# Shaping a minibinder for a light chain 3 gamma-like protein

The target is microtubule-associated protein 1 light chain 3 gamma, like, from Dicentrarchus labrax.

Target sequence: MAPFEKSMEMMPFKQRKCLETRKDEVCSIRSKFPNKLPVIVERYIREQTLPLLDKSKFLVPFELTLGQFLCLLRNKIALDSTQALFLLVAEKSMSCMSSSMGEVYSRHRDTDGFLYITYASQEMFGAPQPAARPPC

Starting binder sequence: SKESKRFIELVKLLQNDPEFQKLYREYYKEVKKNGGKPFKLGGKESEWSKNMLELMIFEEKWKKNQ

This is the structural model for those sequences.
């Protein structure tokens, strides 16, 4: 359906919009939706099997867990139960699905005010984290 | 917070109910054809159609992606 989009629309959000614009967007969102977190979700640049999301901007409550957000993303790209989907924040695979988006945001938000999340089909992007029981 | 609680309830429904998941995926395909804008389902309003529309409206409130 979509041919190739290798120009501005395929570029990472940080490359499509300057820092000033990104900060202005966060300020606008904070004033309109003070109880929500601005999140940018992008496909891993080397991903070969997962489809692109139709939109990259998400506005989420701070109480939403990573697992719930992952579930929402799986349903937007129509993955079946056999297809893996991993979320990476700051190039680290996130393993604690009970963490709230508020906790993730406070630890990993960018200086522009957005939280950046990358999705991929393989966990081995960046350094693997040791498997640990979630503290939550 | 009240909107946040409802959003989370709907995501939990999506997470735990295979029939809702199936309907969400079918409806989302139609939403994408409609330029990403949610629309009211015609005819009878059922619990699932109300839940579906509400979830999509929450998701749309901030999408300014180009």
């Amino acid at each position: 359906m979509a041919p190739f989009e290798k120009s501005m629309e395929m570029m990472p959000f940080k490359q499509r919009k300057c820092l000033e614009t990104r900060k202005d967007e966060v300020c606008s969102i904070r004033s309109k939706f003070p109880n929500k977190l601005p999140v940018i979700v992008e496909r891993y640049i080397r991903e070969q099997t997962l489809p692109l999301l139709d939109k990259s901007k998400f506005l989420v409550p701070f109480e939403l867990t990573l697992g719930q957000f992952l579930c929402l993303l799986r349903n937007k790209i129509a993955l079946d139960s056999t297809q893996a989907l991993f979320l990476l924040v700051a190039e680290k695979s996130m393993s604690c699905m009970s963490s709230s988006m508020g906790e993730v945001y406070s630890r990993h938000r960018d200086t522009d005010g957005f939280l950046y999340i990358t999705y991929a089909s393989q966990e081995m992007f960046g350094a693997p984290q040791p498997a640990a029981r979630p503290p939550c | 917070s009240k909107e946040s609680k409802r959003f989370i309830e709907l995501v939990k429904l999506l997470q735990n109910d295979p029939e809702f998941q199936k309907l969400y995926r079918e409806y989302y395909k139609e939403v994408k054809k409609n330029g990403g804008k949610p629309f009211k389902l015609g005819g009878k309003e059922s619990e699932w159609s109300k839940n579906m529309l509400e979830l999509m409206i929450f998701e749309e409130k901030w999408k300014k992606n180009q």

All structures and outcomes here are computed predictions that no measurement has verified.

## Helix 1 and the target's Leu64 patch

Problem: Is the Ile8Val+Val11Leu variant a stronger or weaker binder than the starting sequence?

Solution: Much weaker, by prediction. The binder's Ile8 rests against target Pro61, Glu63 and Leu64, and its Val11 against target Leu64 and Gln68. The variant has no reliable placement, suggesting that shape matters here as well as hydrophobicity. The parent sequence, meaning the best design so far, stays unchanged.

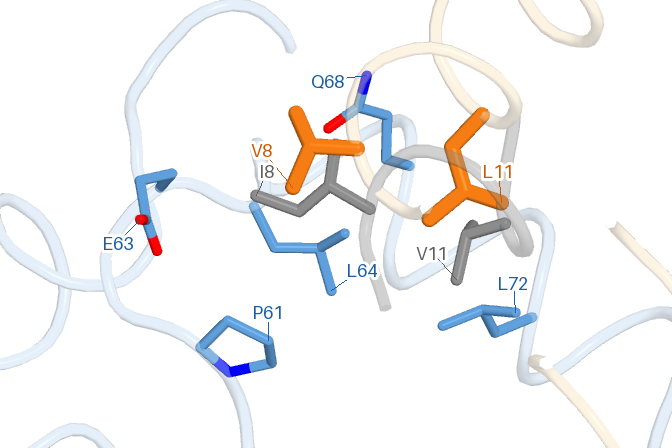
Ile8Val+Val11Leu near target Pro61, Leu64 and Gln68, with old side chains gray, new ones orange and target residues blue. Here and below, any dashes link polar atoms that lie close in one sampled model; the discussion ignores those that don't recur across predictions.

Problem: Does Ile8Met+Leu14His gain or lose affinity compared with the parent sequence?

Solution: It loses much of its predicted affinity and is dropped. Binder Leu14 lies against target Leu72 and Asn75, whereas the variant's contacts are uncertain. Polar histidine may suit that surface poorly, or flexible methionine may fit less snugly than isoleucine.

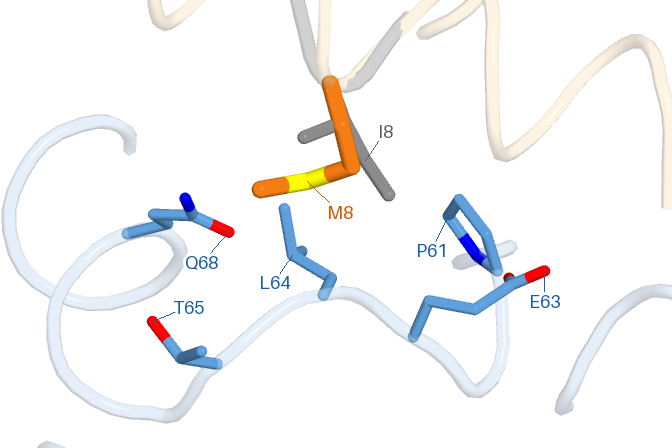
Ile8Met laid onto the parent's pose, near target Pro61, Glu63 and Leu64.

## Contacts across the three helices

Problem: What does Ser49Glu+Asn51Gln+Glu60Ser do to the interaction?

Solution: It tightens the predicted interaction, and the variant becomes the parent sequence. None of the three original helix 3 residues touches the target steadily. Afterwards, binder Ser60 grazes target Lys55, and binder Glu59 gains a backbone hydrogen bond to the same lysine. That bond may help, but no single replacement can take the credit.

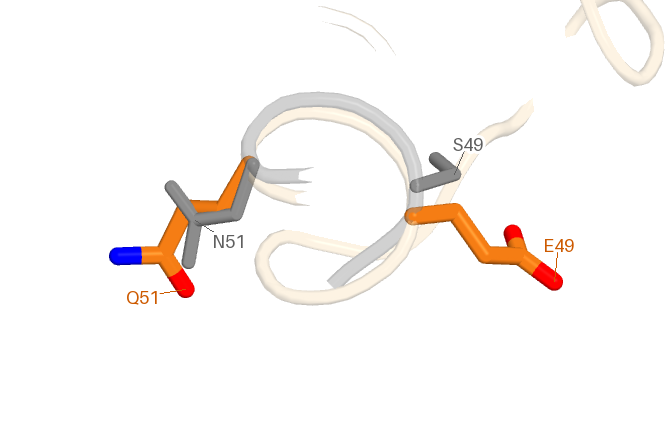
Asn51Gln and Ser49Glu, with no target residue close enough to draw.

Problem: Which better describes Val11Tyr+Lys32Glu, a stronger binder than the parent sequence or a weaker one?

Solution: A far weaker one in the model, so it is set aside. Its position on the target is unclear. Tyrosine may be too large for valine's place beside target Leu64 and Gln68. Binder Lys32 also touches target Asp54, which could repel a glutamate.

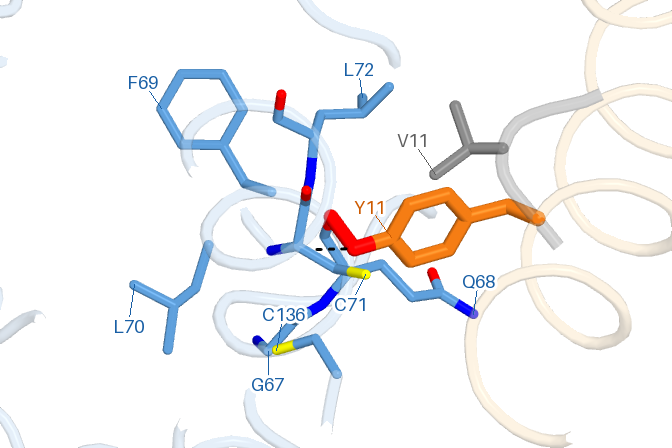
Val11Tyr near target Gln68, Cys71 and Leu72.

Problem: Explain whether Phe7Lys+Tyr28Trp gains or loses affinity.

Solution: Computed affinity falls sharply, and the parent sequence stands. Binder Phe7 covers target Pro61 and Leu64, while binder Tyr28 hydrogen bonds to target Asp54 and leans on target Lys76. No dependable arrangement replaces these contacts. Lysine puts a charge on a nonpolar patch and tryptophan lacks tyrosine's hydroxyl, so either could be responsible.

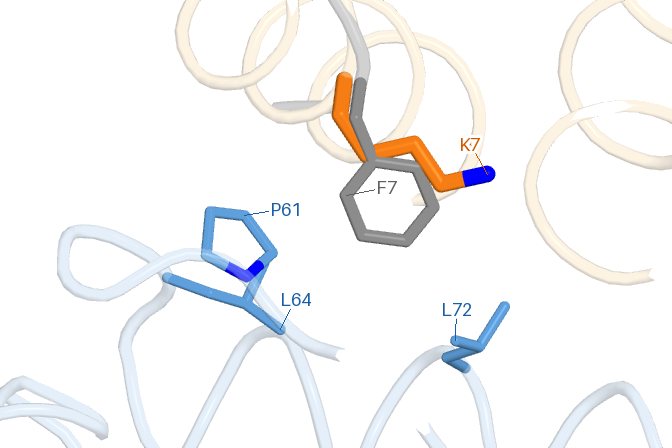
Phe7Lys overlaid on the parent's pose, beside target Pro61, Leu64 and Leu72.

Problem: Say what Gln15Glu+Glu59Phe does to the interaction.

Solution: It greatly loosens the modelled interaction and is not kept. In the parent, binder Gln15 meets target Cys71, and binder Glu59 forms a salt bridge with target Lys76. Phenylalanine cannot make that charge pair, which may help explain why the variant has no convincing fit, though the new charge at position 15 could also matter.

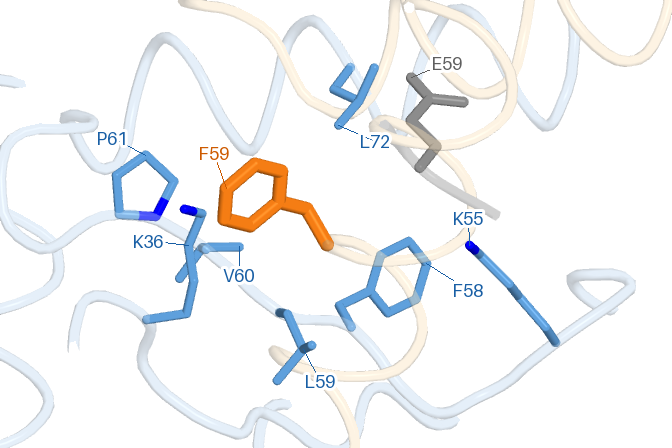
Glu59Phe on the parent's pose, near target Lys55, Phe58 and Leu59.

Problem: Is Glu3Asn+Ile8Pro+Lys61Glu a stronger or a weaker binder?

Solution: It is predicted to be far weaker and is discarded. The binder sits differently, and none of the new residues makes a lasting contact. Gone are its Glu3 salt bridge to target Lys36, its Ile8 contacts around target Leu64, and its Lys61 contact with target Phe33. Proline may distort helix 1, although this step does not isolate it.

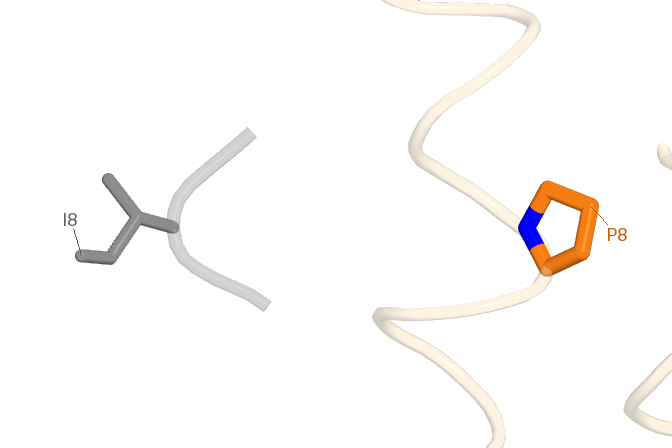
Ile8Pro with the old binder laid onto the new pose and no target residue near enough to draw.

Problem: Does Leu14Val+Tyr28Gln+Asn65Tyr gain or lose affinity?

Solution: A large loss is predicted, leaving the parent sequence in place. The variant cannot be placed with confidence. Shorter side chains at binder positions 14 and 28 may fail to reach target Leu72 and Lys76, respectively. Binder Asn65 has a backbone hydrogen bond with target Lys57, which a bulky tyrosine might disturb.

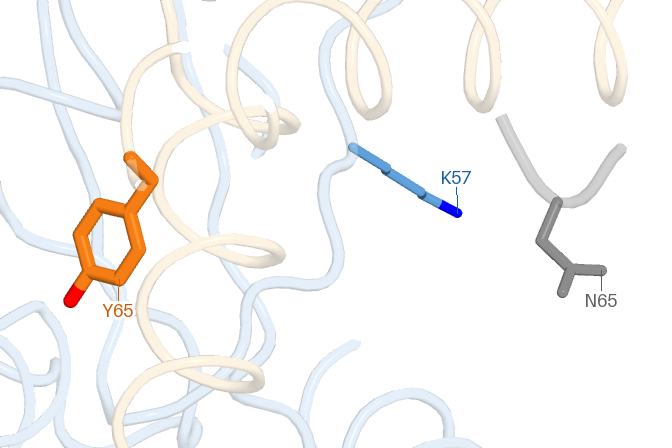
Asn65Tyr laid onto the parent's pose, next to target Lys57.

## Helix 2, the loop and helix 3

Problem: What does Arg25Val+Phe58Val do to the interaction?

Solution: It tightens the computed interaction, and both replacements join the parent sequence. Binder Arg25 hydrogen bonds to target Asn75 and the backbone of target Leu79, whereas valine only brushes target Asn75 and Ala78. Binder position 58 loses its contact with target Lys36.

The binder also shifts. Its Ser46 and Trp48 now meet target Phe33, and its Glu47 meets target Leu59. In exchange, it gives up the Glu3 salt bridge to target Lys36, the Lys32 contact with target Asp54 and the Glu59 backbone bond to target Lys55. The smaller side chains may allow a better overall seating.

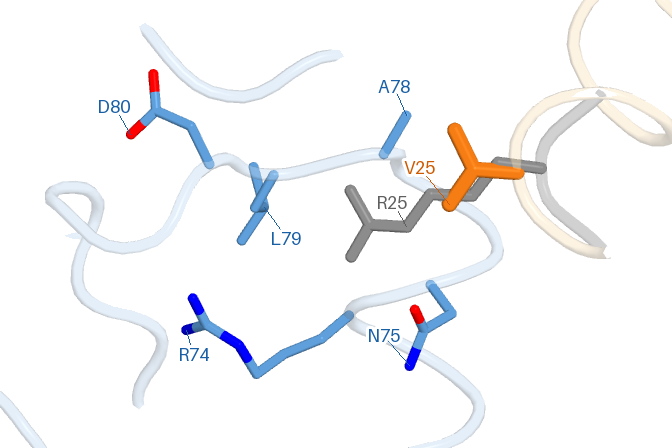
Arg25Val near target Asn75, Ala78 and Leu79.

Problem: Which describes Tyr24Trp+Gln51Met, stronger or weaker than the parent sequence?

Solution: Much weaker in the prediction, so neither replacement stays. Binder Tyr24 lies along target Asn75 and Lys76, hydrogen bonding to the lysine. Binder Gln51 now touches target Phe58 and Leu59 and bonds to the latter's backbone. The variant finds no clear seating, perhaps because it lacks the hydroxyl and amide suited to those bonds.

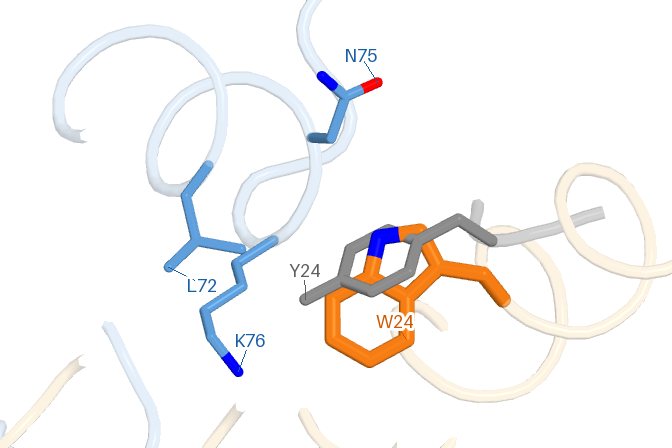
Tyr24Trp on the parent's pose, beside target Leu72, Asn75 and Lys76.

Problem: Explain whether Ser46Asp+Glu47Lys gains or loses affinity.

Solution: It is expected to lose a great deal and is dropped. The binder's loop residue Ser46 touches target Phe33, and its Glu47 forms a salt bridge with target Lys55. The variant's contacts are unresolved. Reversing the charge probably turns attraction into repulsion, and aspartate may be unwelcome beside the aromatic ring.

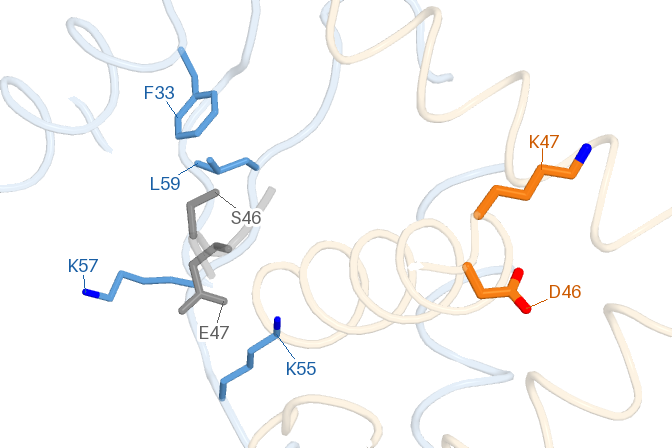
Ser46Asp+Glu47Lys overlaid on the parent's pose, near target Phe33, Lys55 and Leu59.

Problem: Say what Ile8Glu+Leu14His does to the interaction.

Solution: It severely loosens the predicted interaction, and the parent sequence stays. Binder Ile8 still covers target Pro61, Glu63 and Leu64, and binder Leu14 meets target Cys71, Leu72 and Asn75. No trustworthy complex emerges for the variant. Both replacements add polarity to hydrophobic contacts, and target Glu63 may repel the glutamate.

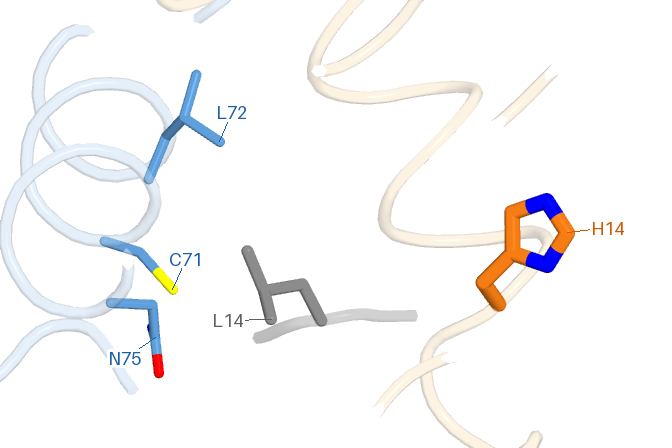
Leu14His on the parent's pose, with target Cys71, Leu72 and Asn75.

Problem: Is Tyr24Ser+Tyr28Glu+Trp48Gln a stronger or a weaker binder?

Solution: Far weaker, as modelled, and it is set aside. Both binder tyrosines hydrogen bond to target Lys76, while binder Trp48 spans target Phe33, Lys36, Leu59 and Pro61. Removing these rings together probably strips away much of the contact surface, consistent with the variant's uncertain placement.

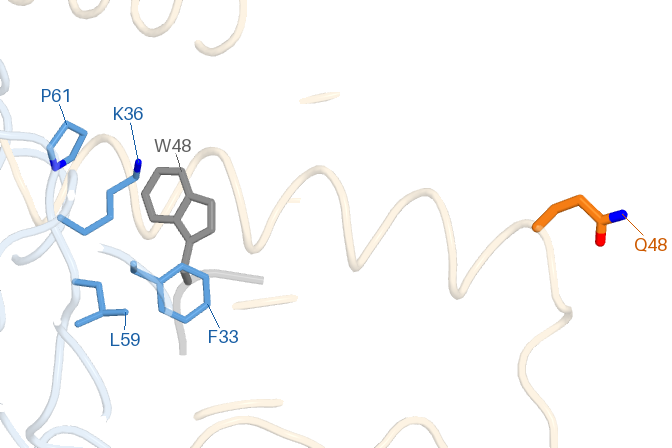
Trp48Gln laid onto the parent's pose, among target Phe33, Lys36, Leu59 and Pro61.

Problem: Does Tyr28Leu+Gln51Tyr gain or lose affinity?

Solution: Predicted affinity drops steeply, so the parent sequence is retained. The variant has no well-defined docking. Leucine lacks the hydroxyl of binder Tyr28, a hydrogen-bond partner of target Lys76, and tyrosine may be too bulky where binder Gln51 reaches the backbone of target Leu59.

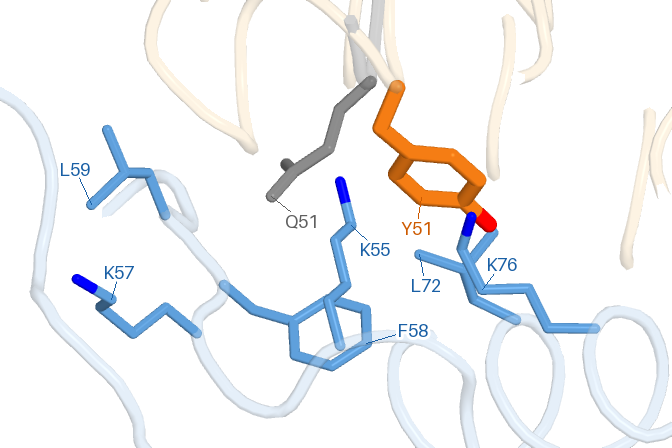
Gln51Tyr on the parent's pose, near target Phe58, Leu59 and Lys76.

## Along helices 1 and 2

Problem: What does Val11His+Tyr28Pro do to the interaction?

Solution: It loosens the computed interaction greatly and is discarded. With no reliable complex to inspect, the likely causes come from the parent. Histidine is larger and more polar than the valine beside target Leu64 and Gln68. Proline removes the ring lying against target Lys76 and may kink helix 2.

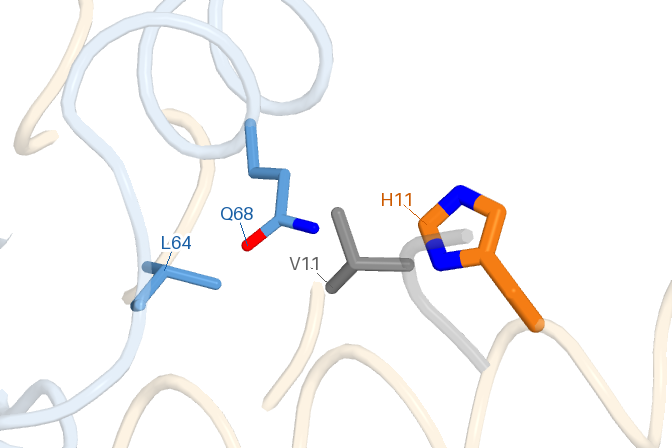
Val11His overlaid on the parent's pose, beside target Leu64 and Gln68.

Problem: Which better describes Ile8Tyr+Glu47Leu, a stronger binder or a weaker one?

Solution: A much weaker one is predicted, and it is not carried forward. Its binding geometry is uncertain. Tyrosine may crowd isoleucine's site at target Pro61, Glu63 and Leu64. Leucine might still touch target Leu59, but cannot replace glutamate's salt bridge to target Lys55.

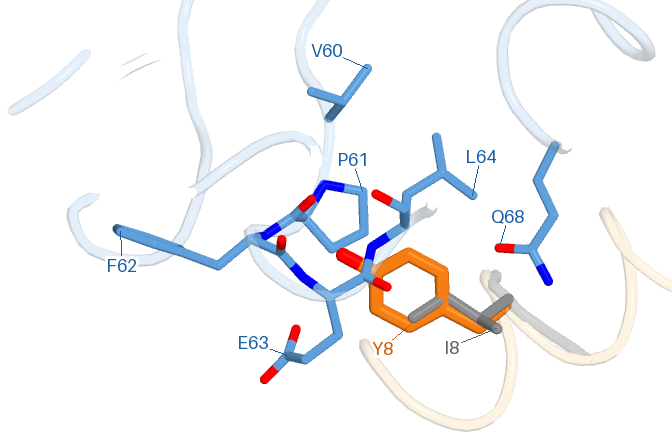
Ile8Tyr on the parent's pose, near target Pro61, Glu63 and Leu64.

Problem: Explain whether Gln15Phe+Val25Met+Ser46Trp gains or loses affinity.

Solution: It loses heavily in modelled affinity, and the parent sequence holds. Binder Gln15 touches target Cys71, binder Val25 skims target Asn75 and Ala78, and binder Ser46 meets target Phe33. Every replacement adds bulk, so crowding could explain why the variant has no settled position.

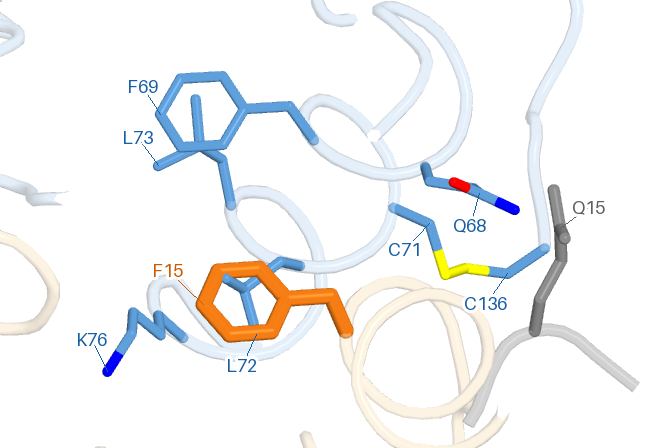
Gln15Phe laid onto the parent's pose, near target Gln68, Cys71 and Leu72.

Problem: Say what Tyr27Glu+Val31Ala does to the interaction.

Solution: It tightens the predicted interaction, and both replacements are kept. Neither of these helix 2 positions holds a steady contact with the target before or after, so the contacts do not explain this step.

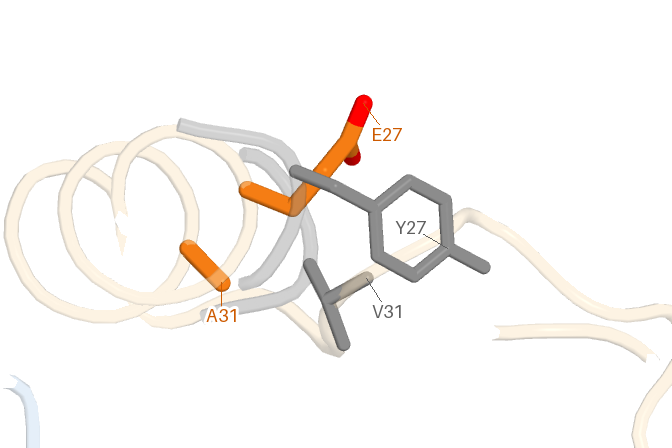
Tyr27Glu+Val31Ala, with no target residue close enough to draw.

## The whole interface

The best design carries Arg25Val+Tyr27Glu+Val31Ala+Ser49Glu+Asn51Gln+Phe58Val+Glu60Ser. It is predicted to bind far better than the starting sequence, with a confidently modelled interface.

Final binder sequence: SKESKRFIELVKLLQNDPEFQKLYVEEYKEAKKNGGKPFKLGGKESEWEKQMLELMIVESKWKKNQ

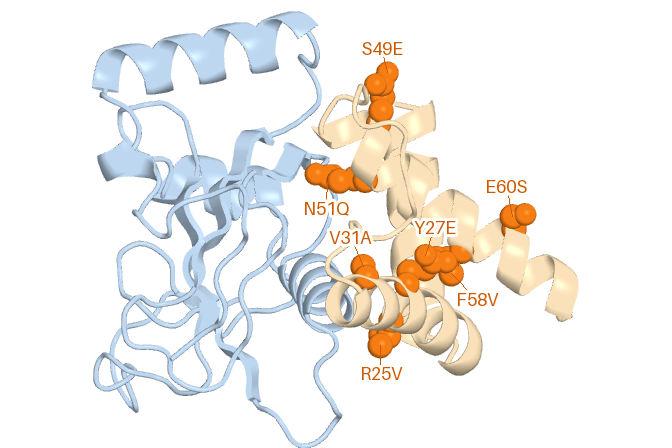
The final complex, with the target pale blue, the binder pale orange and side chains that differ from the start as orange spheres.

On helix 1, the predictions favor closely fitted hydrophobic side chains. Binder Phe7, Ile8 and Val11 cover the patch around target Pro61 and Leu64, while binder Leu14 and the neutral Gln15 extend the contact to target Cys71. On helix 2, they favor tyrosines at positions 24 and 28, each offering target Lys76 a ring and a hydrogen bond, with a compact Val25 beside target Asn75 and Ala78.

In the loop and helix 3, the favored binder has a small Ser46 against target Phe33, a broad aromatic Trp48 across target Phe33 and Leu59, and a Gln51 amide reaching the backbone of target Leu59. Its acidic Glu47 and Glu54 pair with target Lys55 and Lys76, respectively.

The predictions disfavor variants that resize or add polarity to helix 1's hydrophobic contacts, replace the interface tyrosines or tryptophan, lose the acid facing target Lys55, or put proline in a helix. Because every step combines replacements, these are patterns across variants, and the effect of any single residue remains an inference.